The target was a rubrerythrin diiron-binding domain-containing protein from Acetobacterium.

Target sequence: MNLQEYFLELSHVEKLGEDLYEEFSESCSEKLKPVVLAFSQEEAKHQRLMLDLSRDEHIKDEMVNKEIELILNQQIDHIKINGGKLDIHSEKEFFQFALQVEKNSIDIYSAQLSVYEKESNKYKMFKNITKEERKHMLFILDRLYELK

Starting binder sequence: GVERFIREHRKEIMRAMDEDEPGDEIVRMAKRFADELMEEVEADRRAGRLGPDARENAVEYLEFELETVKADSDDPDEVREFAARVERKIARVR

Predicted complex (target, then binder):
Amino acid sequence: MNLQEYFLELSHVEKLGEDLYEEFSESCSEKLKPVVLAFSQEEAKHQRLMLDLSRDEHIKDEMVNKEIELILNQQIDHIKINGGKLDIHSEKEFFQFALQVEKNSIDIYSAQLSVYEKESNKYKMFKNITKEERKHMLFILDRLYELK
Amino acid sequence: GVERFIREHRKEIMRAMDEDEPGDEIVRMAKRFADELMEEVEADRRAGRLGPDARENAVEYLEFELETVKADSDDPDEVREFAARVERKIARVR
């Protein structure tokens, strides 16, 4: 696929992440709700950033390498296959599912860091997104630890 | 033990990310923590305290450290070498 198609598809994946956290916020404990809603809003921000990239005329005609495309497809497959089986009322099942979503997201965005110059705005943007996703992953790991 | 190690180092990693520590410092921290975690794993194993949950937690924490190095390293060879080291550590945990 080309970069425009890639970032558009990634924006759709981010929308699924936003909706997932929002749905869980409706069933999770009141203690968790503010953090889960904050995660949902961060996914919404990522979705808008990827949508904007997909519409950037400066990236059309560039192709995504196969390794990067594979990483995106792994996320799509995980969400489609395992999201359909998810009991959204189970905190443990939700966070086990979400842990893999965040891990795949970090792989997706960190792969972009080698594409852009360190001083560029795109590098800084992808760097910040990966930091936000790592904070999500660390929170999820802490919750799964508490549940064991 | 593994659980105390993870709890204490989670706080340090979160602080470093919140304070925007330089990427090379974060990579150095992640590598150090992966080694120190293995010391705790082996100590708990020798003491008979390394149960299935502790092993799962250690594996997940090692995977987090790999994601940290992927995100903060500028050197693809460093990432590949650390990934191989993490894979070997995970095998030792299990």

All structures and binding outcomes here were predicted, with no experimental measurements behind them.

The first mutant combined p.Arg7Leu and p.Phe64Ala. Binder Arg7, in helix 1, had grazed target Tyr145, while Phe64, in helix 3, had rested against target Arg134, Met137, Leu138 and Leu141. The mutant was predicted to underperform the starting design, which remained the baseline. Leu7 made no lasting contact, and Ala64 reached only Met137. Removing a large ring probably left this hydrophobic patch poorly covered, though the edits were not tested separately.

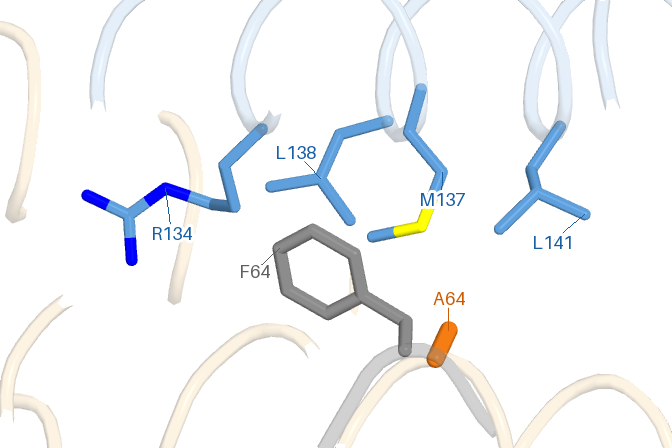
The p.Phe64Ala edit near target Arg134, Met137, Leu138 and Leu141, with the old side chain gray, the new one orange and target residues blue. Each close-up shows one of several predicted models, with close polar atoms joined by dashes; only those that persist from model to model count as bonds in the text.

The edit p.Glu63Arg reversed the charge of a helix 3 residue that had formed a salt bridge with target Lys103. Our model estimated that it greatly diminished binding, and it was dropped. Arg63 found no stable partner, likely because lysine repels another positive side chain. Binder Glu60 took over the bridge to Lys103 but lost its packing against target Leu99 and Leu141.

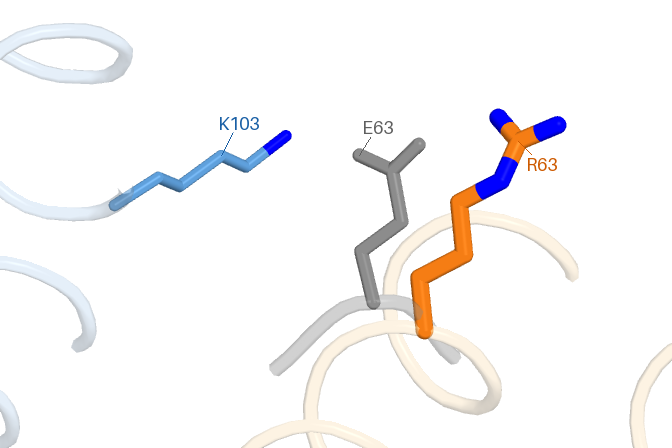
The p.Glu63Arg edit beside target Lys103.

Next came p.Arg7Tyr with p.Asn57Ser. Binder Arg7 had only brushed target Tyr145, whereas Asn57, in helix 3, had leaned on that ring and hydrogen-bonded to target Lys148. Predicted recognition of the target improved, and this mutant became the baseline. Tyr7 still only brushed Tyr145, and Ser57 scarcely reached Tyr145 or Lys148, so the contacts did not explain the gain.

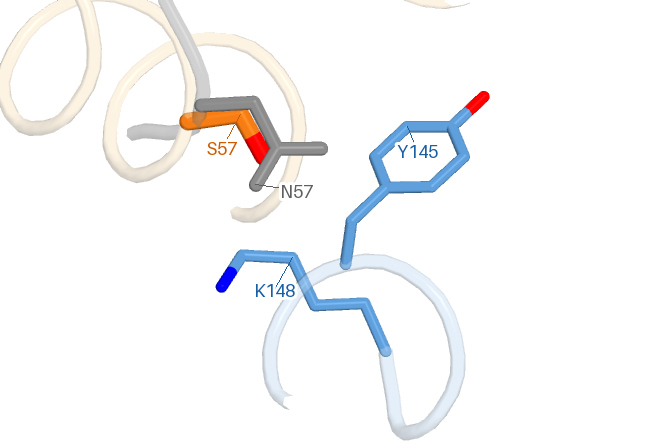
The p.Asn57Ser edit near target Tyr145 and Lys148.

The edit p.Asp72Glu lengthened an acidic side chain in helix 3 that had formed salt bridges with target Lys127 and Arg134. The mutant was predicted to outperform the baseline and replaced it. Glu72 kept both bridges, although binder Ala71 stopped packing against Arg134. The extra methylene may have let the carboxylate meet its partners with less strain, and glutamate also generally suits a helix better than aspartate.

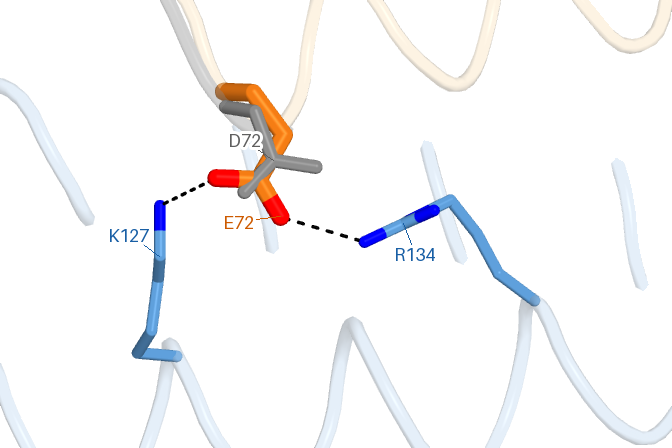
The p.Asp72Glu edit with target Lys127 and Arg134.

The following mutant carried p.Thr68Val and p.Glu72Asn, both in helix 3. Binder Thr68 had lain against target Arg134, and Glu72 had paired with Lys127 and Arg134. Our model estimated that these edits weakened binding, so neither was kept. The binder adopted a different pose, with Val68 against target Leu138 and Asn72 making no persistent contact. Neutralizing position 72 plausibly removed an electrostatic anchor, though the more hydrophobic valine may also have encouraged the move.

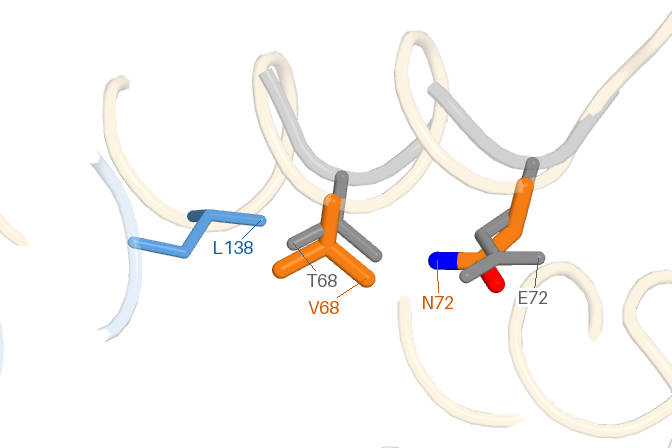
The p.Thr68Val and p.Glu72Asn edits near target Leu138, with the old binder laid onto the new pose.

The edit p.Ala71Gln enlarged a helix 3 residue that had been joined to target Lys127 by a backbone hydrogen bond. Modelled recognition was far poorer than in the baseline, which stood. Gln71 preserved that bond and added contact with target Thr130, but the pose shifted. Packing was lost between binder Arg10 and target Asp142, binder Ile13 and target Leu138, and binder Asp53 and target Lys148. Glutamine probably needed more room than this close approach allowed, so a local addition disturbed distant contacts.

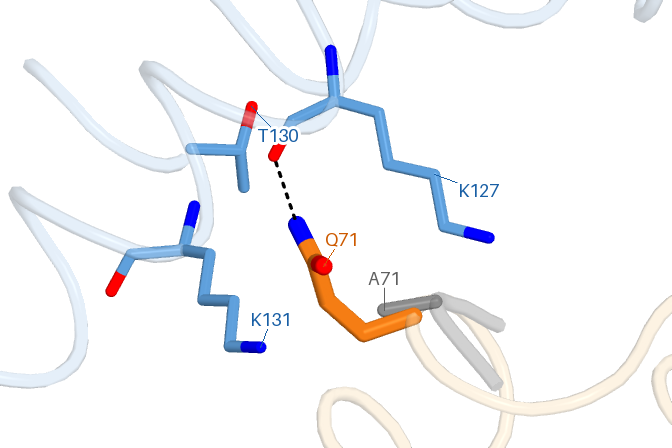
The p.Ala71Gln edit near target Lys127, Thr130 and Lys131, with the old binder laid onto the new pose.

In helix 1, p.Glu3Gln was paired with p.Arg10Glu. Binder Glu3 had rested on target Tyr145, and Arg10 had formed a salt bridge with target Asp142. The mutant was predicted to fall far short of the baseline and was discarded. Gln3 only skimmed Tyr145 and Lys148, while Glu10 lay against target Leu138 with the bridge gone. The charge reversal was the likelier cause, since it replaced attraction to Asp142 with potential repulsion.

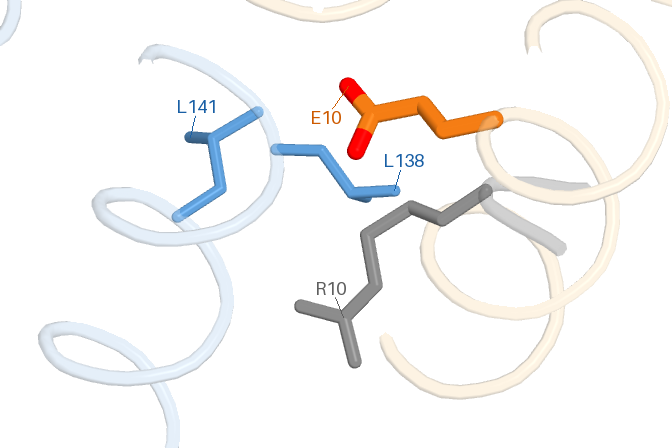
The p.Arg10Glu edit near target Leu138 and Leu141, with the old binder laid onto the new pose.

Another mutant joined p.Glu3Phe to p.Asp53Ala. Binder Glu3 had contacted target Tyr145, and Asp53, in helix 3, had sat against target Lys148. Our model estimated that the pair reduced binding, and the baseline was unchanged. Phe3 did not stack on Tyr145 and barely reached Lys148, while Ala53 still touched that lysine. Binder Tyr61 also lost contact with target Leu141. Removing acidic groups near Lys148 may have weakened the attraction at this end of the interface.

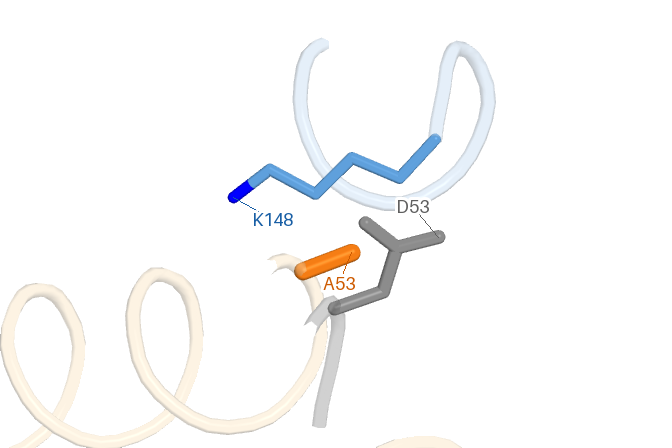
The p.Asp53Ala edit beside target Lys148.

The edits p.Met17Leu and p.Thr68Asn approached one target region from helices 1 and 3. Binder Met17 had packed against target Arg134 and Lys135, and Thr68 against Arg134. Computed recognition improved over the baseline, and both edits were carried forward. Leu17 kept the methionine's contacts, Asn68 hydrogen-bonded to Arg134, and binder Ala71 and Glu72 gained packing against that arginine. An amide oxygen is a good acceptor for arginine, and leucine is less flexible than methionine, so either edit could have helped.

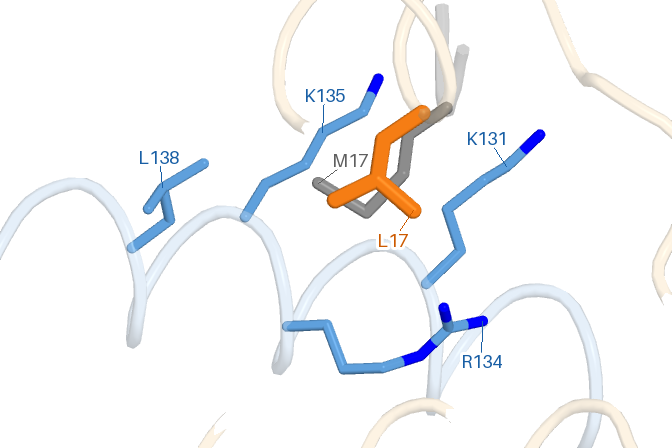
The p.Met17Leu edit among target Lys131, Arg134, Lys135 and Leu138.

The pair p.Arg4Glu and p.Ile6Leu altered helix 1 residues that had made no sustained contact with the target. The mutant was predicted to perform about like the baseline and was not adopted. Neither new side chain engaged the target, which probably explained why even a charge reversal made little difference.

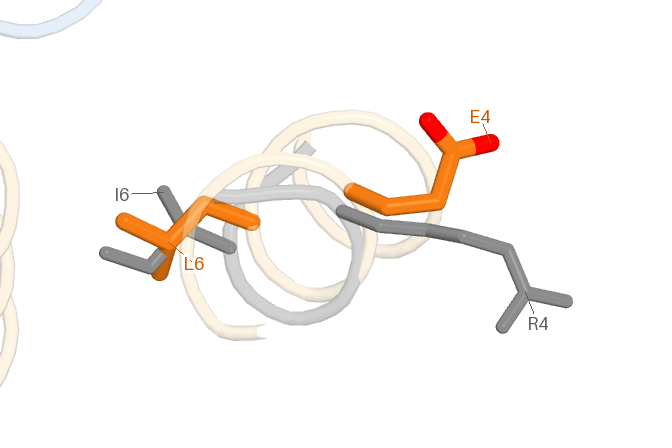
The p.Arg4Glu and p.Ile6Leu edits, with no target residue close enough to be drawn.

In helix 3, p.Glu67Met accompanied p.Lys70Asp. Binder Glu67 had packed against target Lys103, Ile106 and Met137 while lying near the similarly charged Asp107, and Lys70 had formed a salt bridge with Asp107. Our model estimated that the edits diminished binding, and both were set aside. Met67 kept the packing without the charge conflict, but Asp70 now placed a negative charge beside Asp107. Exchanging a bridge for repulsion probably outweighed any benefit from methionine.

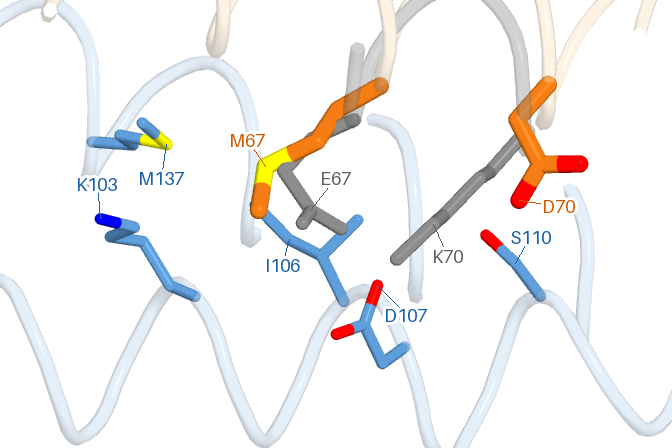
The p.Glu67Met and p.Lys70Asp edits near target Lys103, Ile106, Asp107, Ser110 and Met137.

The next mutant contained p.Phe64Trp and p.Glu72Ala. Binder Phe64 had covered target Arg134, Met137, Leu138 and Leu141, while Glu72 had bridged to Lys127 and Arg134. Predicted recognition was much poorer, leaving the baseline in place. In a different pose, Trp64 hydrogen-bonded to the backbone of Leu141 and lay against Leu141, Asp142 and Tyr145, while Ala72 hardly touched Arg134. The larger ring may have fitted the original patch badly, and the loss of the acidic anchor may have let the binder move.

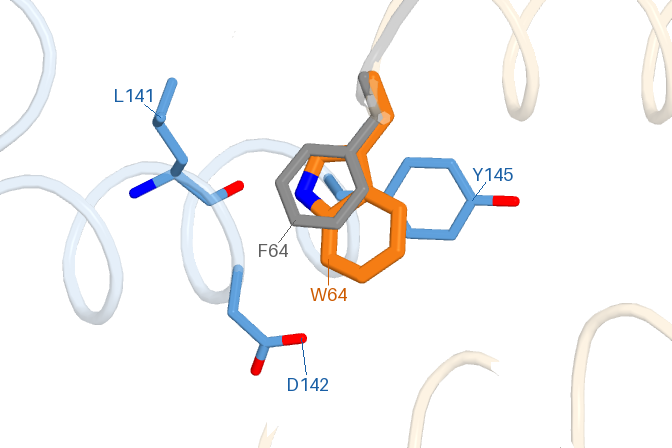
The p.Phe64Trp edit near target Leu141, Asp142 and Tyr145, with the old binder laid onto the new pose.

The edit p.Asp20Lys was then combined with p.Tyr61Phe. Binder Asp20, in a loop, had formed a salt bridge with target Lys131, and Tyr61, in helix 3, had rested on target Leu141. The mutant was predicted to underperform the baseline and was not retained. Lys20 only grazed Lys131, as might be expected of like charges, and Phe61 made no consistent contact. Either loss could have accounted for the decline.

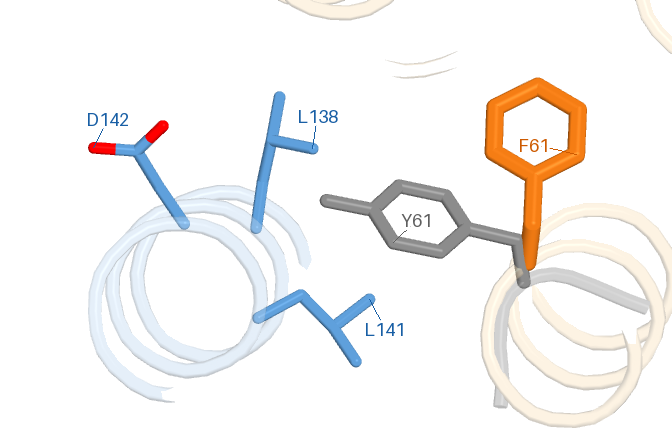
The p.Tyr61Phe edit near target Leu138, Leu141 and Asp142.

With p.Glu3Arg and p.Asp53Glu, the changes fell on binder residues that had touched target Tyr145 and Lys148, respectively. Our model estimated that binding was essentially unchanged, so the baseline stayed. Arg3 packed against Tyr145 and added a backbone hydrogen bond to it, Glu53 remained against Lys148, and binder Ile6 gained contact with Tyr145. This edge of the interface seemed to tolerate long, charged side chains without rewarding the extra contacts.

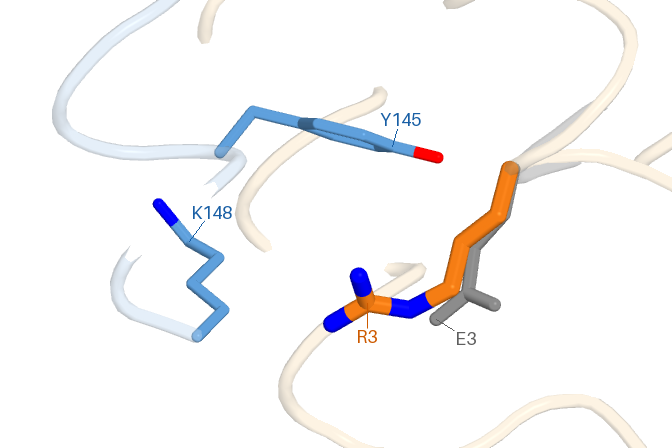
The p.Glu3Arg edit near target Tyr145 and Lys148.

The edit p.Ile6Leu returned alongside p.Lys89Met. Neither binder Ile6, in helix 1, nor Lys89, in helix 4, had maintained contact with the target. Modelled recognition improved, making this mutant the baseline. Leu6 settled against target Tyr145, while Met89 stayed out of the interface. Binder Lys11 replaced Arg10 in packing against target Asp142, Met14 gained contact with target Lys135, and Tyr61 hydrogen-bonded to the backbone of target Leu141. Because p.Ile6Leu had brought no predicted gain alongside p.Arg4Glu, leucine could not take sole credit. Met89 may have helped indirectly through the binder's own fold.

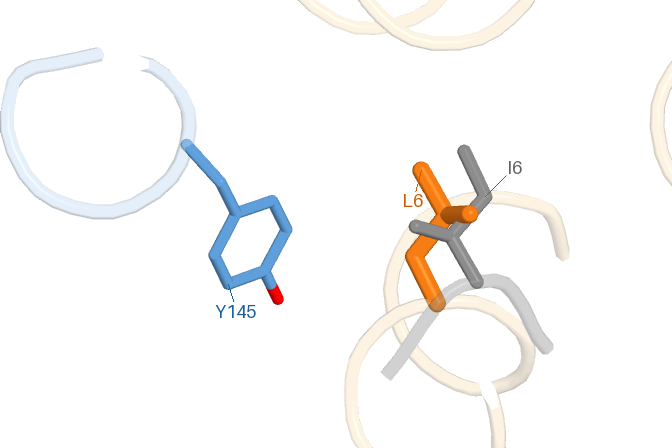
The p.Ile6Leu edit beside target Tyr145.

Another mutant paired p.Tyr61Phe with p.Glu63Phe. Binder Tyr61 had packed against target Leu141 and hydrogen-bonded to its backbone, while Glu63 had lain against target Lys103. The mutant was predicted to perform far worse than the baseline and was discarded. Both phenylalanines kept the packing, but Phe61 lacked the hydroxyl for the hydrogen bond, and Phe63 offered lysine no opposite charge. Binder Leu6 also left target Tyr145, and Arg10 lost a salt bridge with target Glu146. Nonpolar contact apparently could not replace the polar chemistry at one or both positions.

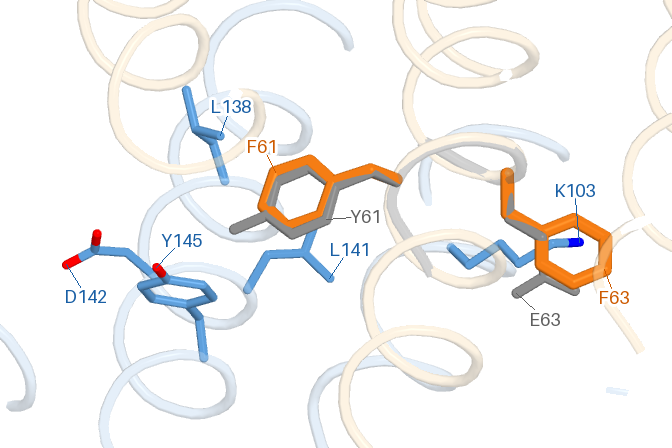
The p.Tyr61Phe and p.Glu63Phe edits near target Lys103, Leu138, Leu141, Asp142 and Tyr145.

The best design overall carried p.Ile6Leu, p.Arg7Tyr, p.Met17Leu, p.Asn57Ser, p.Thr68Asn, p.Asp72Glu and p.Lys89Met. It was predicted to bind far better than the starting design, with a confidently modelled interface.

Final binder sequence: GVERFLYEHRKEIMRALDEDEPGDEIVRMAKRFADELMEEVEADRRAGRLGPDARESAVEYLEFELENVKAESDDPDEVREFAARVERMIARVR

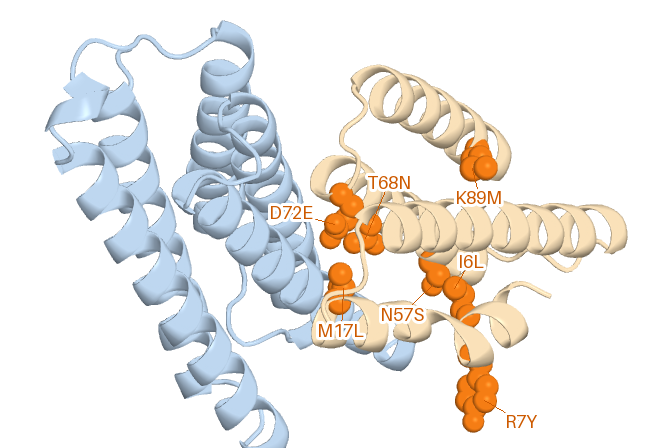
The whole final complex, with the target pale blue, the binder pale orange and side chains that differ from the start shown as orange spheres.

Taken together, the predictions favored a closely fitted hydrophobic center surrounded by complementary charges. Binder Phe64 covered target Met137, Leu138 and Leu141, with Met14 also against Leu138 and Tyr61 offering Leu141 both a ring and a hydroxyl. Binder Leu6 met target Tyr145, and Leu17 lay along target Arg134 and Lys135. Around this center, the favored design placed acidic residues opposite the target's basic ones: Glu72 at Lys127 and Arg134, Glu63 at Lys103, Asp20 at Lys131, Asp18 at Lys135 and Glu60 at Lys148. Binder Asn68 gave Arg134 a hydrogen-bond partner. The target's acidic sites were matched by basic residues, Arg10 at Asp142 and Glu146, and Lys70 at Asp107.

The clearest lessons came from single edits, where the predictions favored glutamate over aspartate at binder position 72, glutamate over arginine at 63, and small alanine over glutamine at 71. Less certainly, because the edits came in pairs, they argued against reversing the charges at 10, 20 and 70, neutralizing 72, removing the hydroxyl at 61, or making 64 either much smaller or larger.